Mutational analysis of a minibinder against protein-L-isoaspartate O-methyltransferase

The target is protein-L-isoaspartate O-methyltransferase from Pyrobaculum aerophilum.

Target sequence: MAKRLVEELERDGIVKSERVKRALLTVPREEFVLPEYRMMAYEDRPLPLFAGATISAPHMVAMMCELIEPRPGMKILEVGTGSGYHAAVCAEAIEKKGRIYTIEIVKELAVFAAQNLERLGYWGVVEVYHGDGKKGLEKHAPFDAIIVTAAADVIPPALIRQLKDGGVMVIPVEERLGQVLYKVVKRGDKIEKKAITYVMFVPLR

Starting binder sequence: MPGFSLKVDENGKAKNRYNPKSGQVLVEMYYKSKNPRARELGRRAERLFKRLDRLVRDVQRKGRTDEEQLFRLRKTMKEISDVFRAYTRIIDRE

In silico complex, binder last:
Amino acid sequence: MAKRLVEELERDGIVKSERVKRALLTVPREEFVLPEYRMMAYEDRPLPLFAGATISAPHMVAMMCELIEPRPGMKILEVGTGSGYHAAVCAEAIEKKGRIYTIEIVKELAVFAAQNLERLGYWGVVEVYHGDGKKGLEKHAPFDAIIVTAAADVIPPALIRQLKDGGVMVIPVEERLGQVLYKVVKRGDKIEKKAITYVMFVPLR
Amino acid sequence: MPGFSLKVDENGKAKNRYNPKSGQVLVEMYYKSKNPRARELGRRAERLFKRLDRLVRDVQRKGRTDEEQLFRLRKTMKEISDVFRAYTRIIDRE
Repeated sequence: MAKRLVEELERDGIVKSERVKRALLTVPREEFVLPEYRMMAYEDRPLPLFAGATISAPHMVAMMCELIEPRPGMKILEVGTGSGYHAAVCAEAIEKKGRIYTIEIVKELAVFAAQNLERLGYWGVVEVYHGDGKKGLEKHAPFDAIIVTAAADVIPPALIRQLKDGGVMVIPVEERLGQVLYKVVKRGDKIEKKAITYVMFVPLR
Repeated sequence: MPGFSLKVDENGKAKNRYNPKSGQVLVEMYYKSKNPRARELGRRAERLFKRLDRLVRDVQRKGRTDEEQLFRLRKTMKEISDVFRAYTRIIDRE
């Protein structure tokens, strides 16, 4: 089932690199969904978690992962851990050579994600934090890439500060008429924003 | 709920990815809530996802979108995002 979905995403131009393709084929998405949704794990749709969260659709995980151009050695911050699935995909995309820091505001979700990641062998590469992701994670800054999995009203200034020069942030931002997913590249003391697609994310809390 | 994406190029050509069953599971989750305000949001969500389904099918059939169609799509997406926000407020208070 994973192979068919990934081949479809590749045909549609969403999966573009061998790294992201291999990551999606390797990470067992069914181990990150709630038990009642295991049979739906490889359908390209979001699925409910608890506490108002969802696991993102596979194509959205793939798209956001491609946008950061993952490479071994990268230090990545994820804001909005959810089930830990996206973090695991990123970990595989950097060949488990580097570090993924992920921060979740809902304690129970942070615990759930940490348990999933530990059980599946990712805890040595992925570190889960409970906290306010709008503040980033100063202790481990700066980051090569930042992925935000919830829609912000404004791009948090802390995340811009914590991005390396030349670093990439992928973030949904609330606009007057819906949300836009942006790729943000830091160039010295300024940023370049590129609108990627219209999206519907849960709010960044 | 990132299960929808819509990209429109400078020529109005539209490429979207949307599983029409994406809303069904989420609407069912809202309907199963013990909180009656969340169940009421389920009815609104159901109507909005049905509207989104119709608008997306029209874009898929045409392979492109004009400004009016794009406005209707974005407005519907905004209203769905508002439901997500309202539901989140309910959960935060529990």

All structures and binding outcomes described here are computed predictions, and none comes from an experiment.

Step 1 introduces K21S in helix 1 and F71K in helix 3, and predicted binding is essentially unchanged. Ser21 keeps the backbone hydrogen bond to target Arg45 and adds one through its side chain, while Lys71 gives up the phenylalanine's packing against target Leu177. Gain and loss may offset each other. The starting design remains the parent, the best design so far, on which new mutations are made.

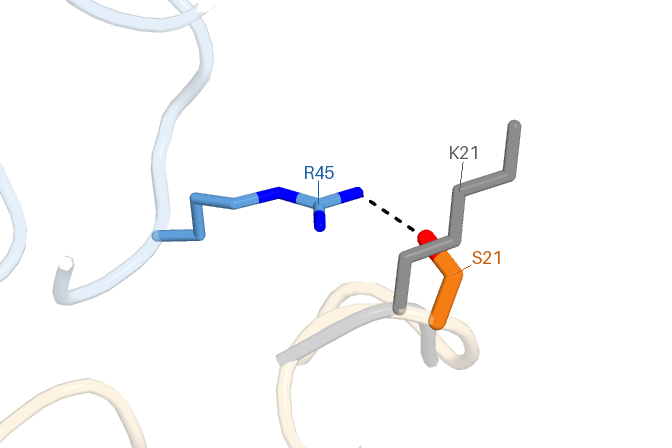
K21S beside target Arg45, with the old side chain in gray, the new one in orange and the target in blue. Each close-up shows one of several predicted models, with close polar atoms joined by dashes; the description keeps to bonds found in a majority of the models.

In step 2, P2N in the N-terminal loop and S81M in helix 3 are predicted to boost binding. Asn2 loses proline's contact with target Met60 but adds hydrogen bonds to Ser56 and the backbone of Thr149, Met200 and Val202. Unlike proline, asparagine can donate such bonds from both backbone and side chain. Met81 packs against target Met200, which serine only grazes. Either mutation could account for the gain, and both are carried forward.

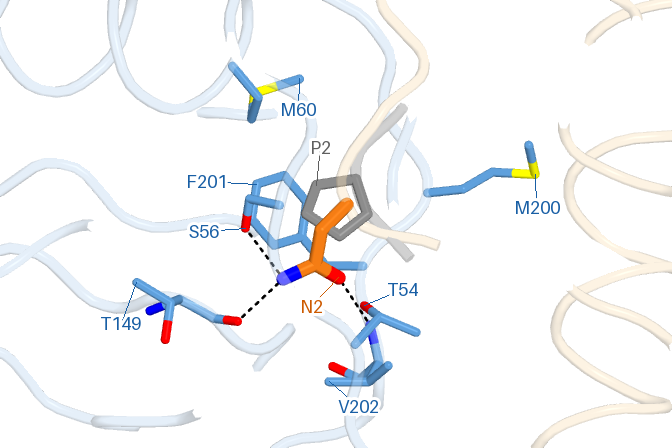
P2N among target Ser56, Met60, Thr149, Met200, Phe201 and Val202.

Step 3 pairs L26F in helix 1 with F84H in helix 3, giving a design expected to bind about as well as the parent. The larger Phe26 extends leucine's contacts with target Pro46 and Pro48 to Leu47 and Thr54. His84 exchanges packing against target Pro203 for a hydrogen bond to the Gly52 backbone. Neither mutation is kept at this step.

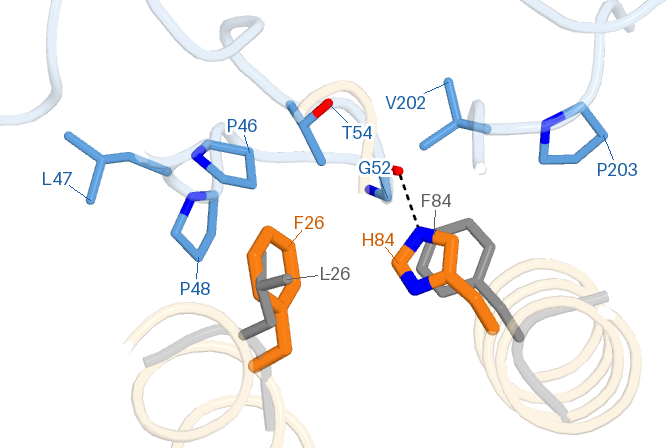
L26F and F84H with target Pro46, Leu47, Pro48, Gly52, Thr54 and Pro203.

S5E in strand 1 and L26Y make up step 4, which has little effect on predicted binding. Glu5 loses serine's hydrogen bond to target His59 and reaches Met63. Tyr26 stays against target Pro46 and Pro48, and its hydroxyl allows hydrogen bonds to Thr54 and the Leu47 backbone. The parent is retained.

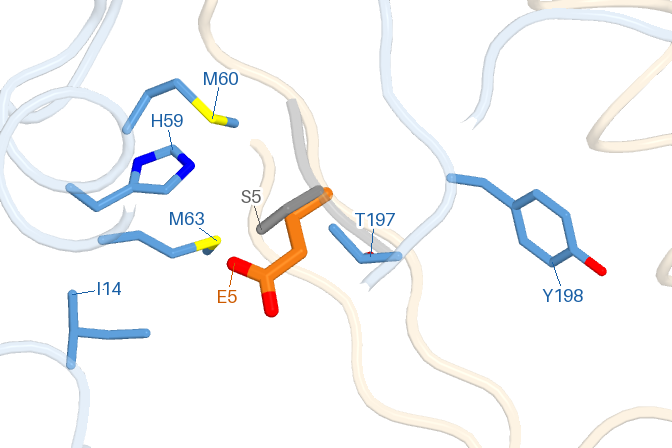
S5E near target His59, Met63 and Thr197.

Step 5 combines K7Q in strand 1 with the loop mutation Y18G and is predicted to diminish binding. Neither position makes a firm target contact before or after, so local contacts do not explain the result. The binder's N-terminus does rearrange: Met1 bonds to the backbone of target Thr54 through Ser56, and Asn2 loses its hold on Ser56. The variant is discarded.

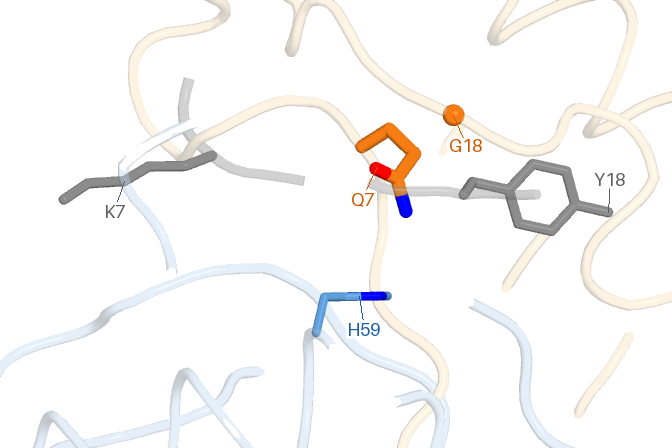
K7Q and Y18G with target His59, the old binder superimposed on the new pose.

With V25L and L26F in helix 1, the step 6 design is expected to be a weaker binder. Leu25 adds target Arg45 to valine's contacts with Tyr37, Met40 and Pro48. Phe26 gains target Thr54 but leaves Pro46, and binder Met1 releases target Phe201 and Val202. The bulkier pair may shift how this binder sits. The parent stays.

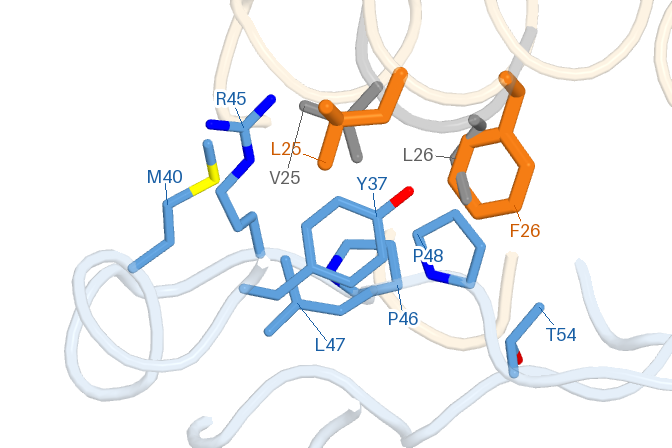
V25L and L26F against target Tyr37, Met40, Arg45, Pro46, Pro48 and Thr54.

Step 7 makes R17F in strand 2, Y18G beside it, and Q69E and F84H in helix 3, which together are predicted to boost binding slightly. Arg17 forms salt bridges with target Glu8, Asp12 and Asp44, whereas Phe17 lays its ring against Asp12, Ile14 and His59, suggesting that this acidic patch does not require a positive partner. His84 again bonds to the backbone of target Gly52. Gly18 only brushes the target, and position 69 has no lasting contact in either form. The individual effects cannot be separated, and all four mutations enter the new parent.

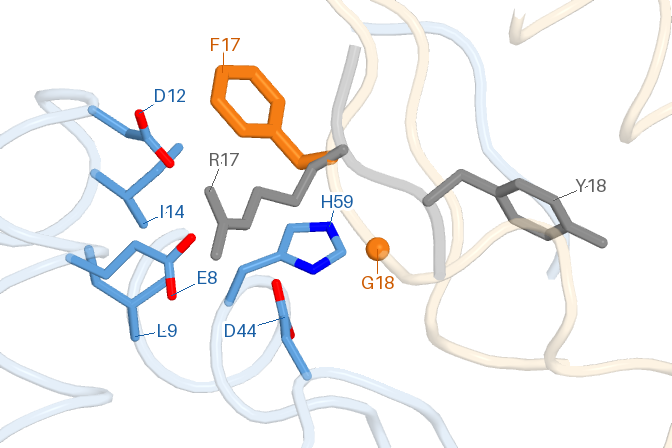
R17F and Y18G with target Glu8, Asp12, Ile14, Asp44 and His59.

In step 8, the loop mutation N19R and the helix 3 mutations I80L, T88V and D92Y are predicted to diminish binding. Arg19 loses asparagine's backbone bond to target Asp44 and its packing with Arg45, while Leu80 keeps the contact with target Met200. Val88 draws back from target Arg205, and Tyr92 replaces the salt bridge to that arginine with packing and a hydrogen bond, also bonding to the Ala51 backbone. The losses may outweigh tyrosine's new contacts, and the set is dropped.

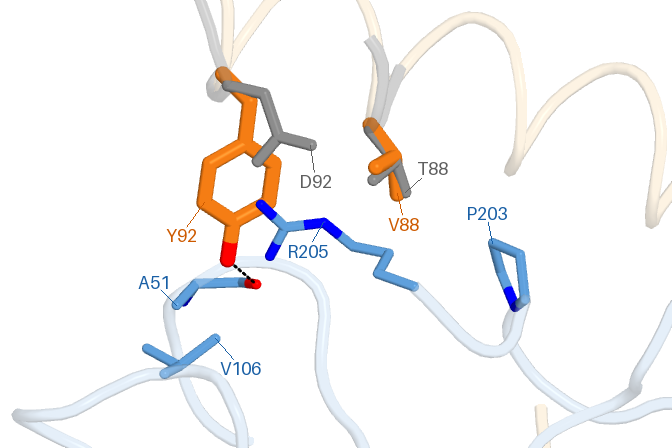
D92Y and T88V near target Ala51, Pro203 and Arg205.

Step 9 brings K7Q, K21E, V25L and T88I, and predicted binding stays level. Gln7 packs against target Thr197 in place of a backbone hydrogen bond, and Glu21, like lysine, hardly reaches target Arg45. Leu25 and Ile88 pick up target Arg45 and Gly52, respectively. The added packing yields no net benefit, and the parent is unchanged.

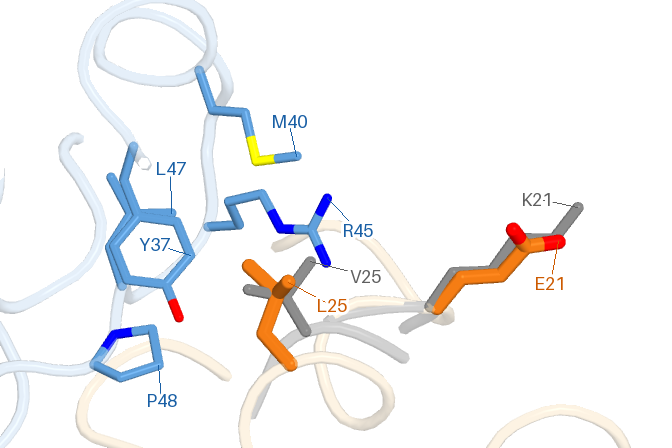
V25L and K21E with target Tyr37, Met40, Arg45 and Pro48.

F4I in the N-terminal loop joins V25L in step 10, and the result is expected to be a weaker binder. Phe4 rests on target Met200, which the smaller, branched isoleucine only skims. Nearby, binder Asn2 loses its bonds to the backbone of target Ala57 and Thr149. Leu25 adds target Arg45 as before, so the disturbed loop is a plausible cause. The pair is not adopted.

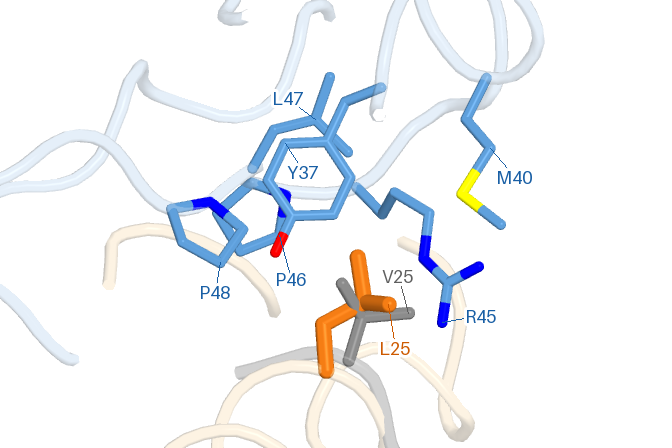
V25L among target Tyr37, Met40, Arg45 and Pro48.

Step 11 couples F4I with F71Y and is predicted to diminish binding. Here Ile4 keeps the contact with target Met200 and Tyr71 keeps that with Leu177, so these contacts explain little. Elsewhere, binder Met1 and Val8 part from target Val202 and Tyr198. The decline of both Ile4 variants suggests a preference for phenylalanine, although F4I is never made alone. The parent stands.

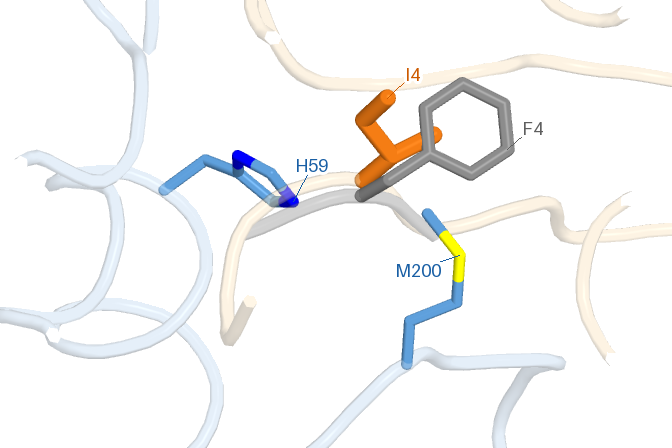
F4I beside target His59 and Met200.

In step 12, G3L in the N-terminal loop and H84L give what is expected to be a far weaker binder. Leu3 packs against target Met200 and bonds to its backbone, where glycine makes only glancing contact, but binder Asn2 loses its bonds to target Ser56 and Ala57. Leu84 gains target Pro203 but cannot make histidine's bond to Gly52. The loop may need glycine's small size and flexibility, though position 84 could also contribute. Both mutations are discarded.

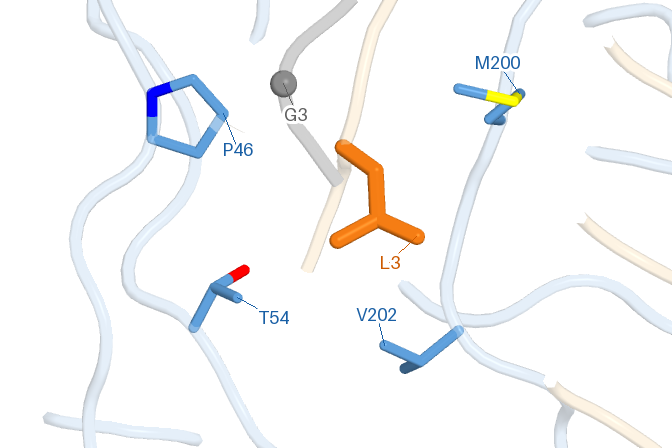
G3L with target Pro46, Thr54, Met200 and Val202, the old binder superimposed on the new pose.

Step 13 introduces N2F and D92S, with no appreciable change in predicted binding. Of asparagine's hydrogen bonds, Phe2 retains only the backbone bond to target Met200, and it also packs against that residue. Ser92 loses the salt bridge to target Arg205. Binder Met1 moves onto target Ser56, His59 and Met60, which may compensate. Neither Asn2 nor Asp92 therefore appears indispensable, but the parent is kept.

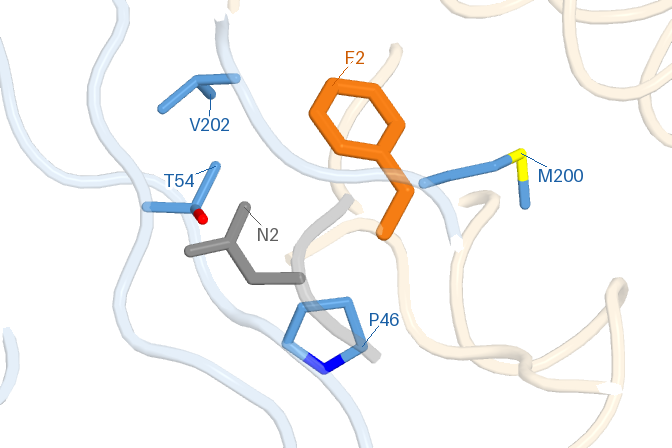
N2F with target Pro46, Thr54, Met200 and Val202, the old binder overlaid on the new pose.

The step 14 design, with V25L and K32R in helix 1, is expected to bind much like the parent. Leu25 reaches target Arg45 but leaves Met40, and Arg32 does not preserve lysine's salt bridge to target Glu36 despite having the same charge. New contacts between binder Ser22 and target Arg45 may balance these losses. The parent is not replaced.

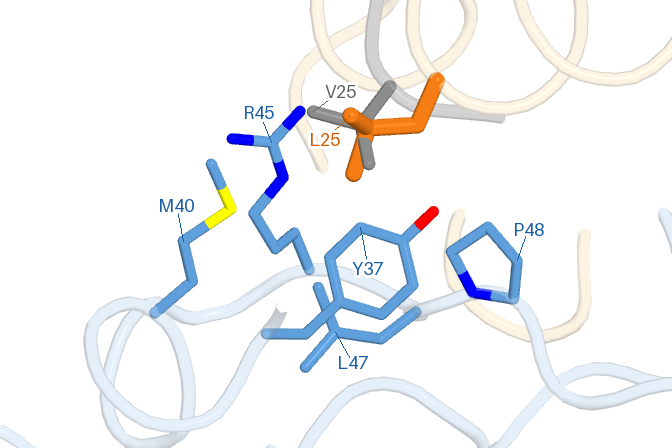
V25L near target Tyr37, Met40, Arg45 and Pro48.

Step 15 makes S5F and L6Y in strand 1 and K78Y and Y87N in helix 3, and is predicted to diminish binding sharply. In the parent, Ser5 bonds to target His59, Leu6 pairs with the backbone of target Tyr198, and Lys78 lies against target Leu177 and Gly178, while Tyr87 is peripheral. The variant cannot be placed reliably on the target, so its contacts are unknown. Adjacent aromatic rings might obstruct the strand pairing, but this is conjecture. None of the mutations is kept.

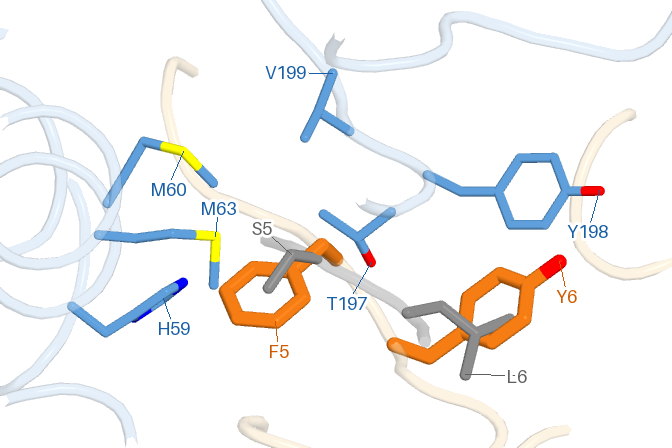
S5F and L6Y with target His59, Met63, Thr197 and Tyr198.

Step 16 applies V25L and L26F to the current parent and is predicted to boost binding slightly. Leu25 adds target Arg45 while holding Tyr37, Met40 and Pro48, and Phe26 adds target Thr54 while holding Pro46, Leu47 and Pro48. Binder Ser22 also engages target Arg45. The same pair is unfavorable in step 6, where Phe26 loses Pro46, so the step 7 mutations may let helix 1 accommodate the extra bulk. Both mutations are retained.

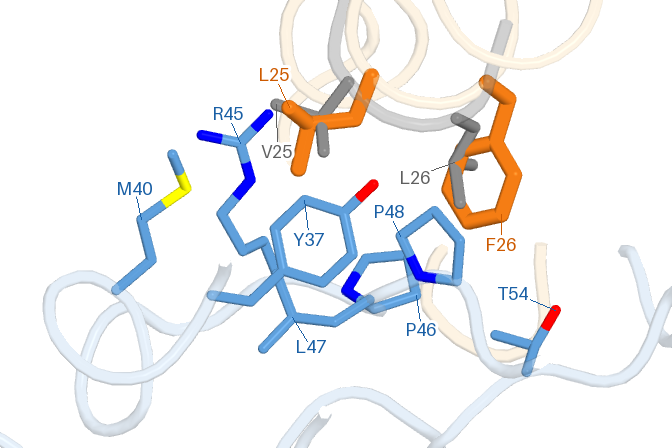
V25L and L26F with target Tyr37, Met40, Arg45, Pro46, Leu47, Pro48 and Thr54.

The best design overall is that of step 16, carrying P2N, R17F, Y18G, V25L, L26F, Q69E, S81M and F84H. It is expected to be a far stronger binder than the starting design, and its interface is modelled with confidence.

Final binder sequence: MNGFSLKVDENGKAKNFGNPKSGQLFVEMYYKSKNPRARELGRRAERLFKRLDRLVRDVQRKGRTDEEELFRLRKTMKEIMDVHRAYTRIIDRE

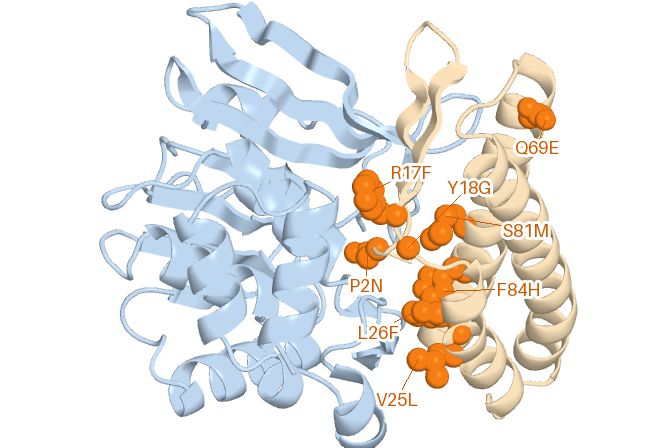
The whole final complex, with the target in pale blue, the binder in pale orange and side chains that differ from the start as orange spheres.

The predictions favor a binder that combines backbone hydrogen bonding with nonpolar packing along target Thr197 to Val202. Binder Leu6 and Lys7 supply backbone bonds, while Phe4, Leu52, Met77, Ile80 and Met81 surround target Met200. Binder Leu70, Phe71, Arg74 and Lys78 cover target Leu177 and Tyr198 between them, and Arg85 and Asp92 form salt bridges with target Glu174 and Arg205. Hydrogen-bonding side chains suit binder positions 2 and 84, as asparagine and histidine, although phenylalanine is tolerated at each in the combinations tried. An aromatic ring at binder position 17 fits against target Ile14 and His59. Leucine and phenylalanine at positions 25 and 26 fit around target Pro48, with a small benefit that depends on the rest of the sequence.

The predictions disfavor designs with isoleucine at binder position 4, the N19R, I80L, T88V and D92Y set, or K7Q with Y18G on the step 2 parent. The largest predicted losses accompany leucines at positions 3 and 84, and the set that places aromatic residues at positions 5 and 6. Because every step changes several residues, these cautions apply to the combinations, and the role of any single mutation remains an inference.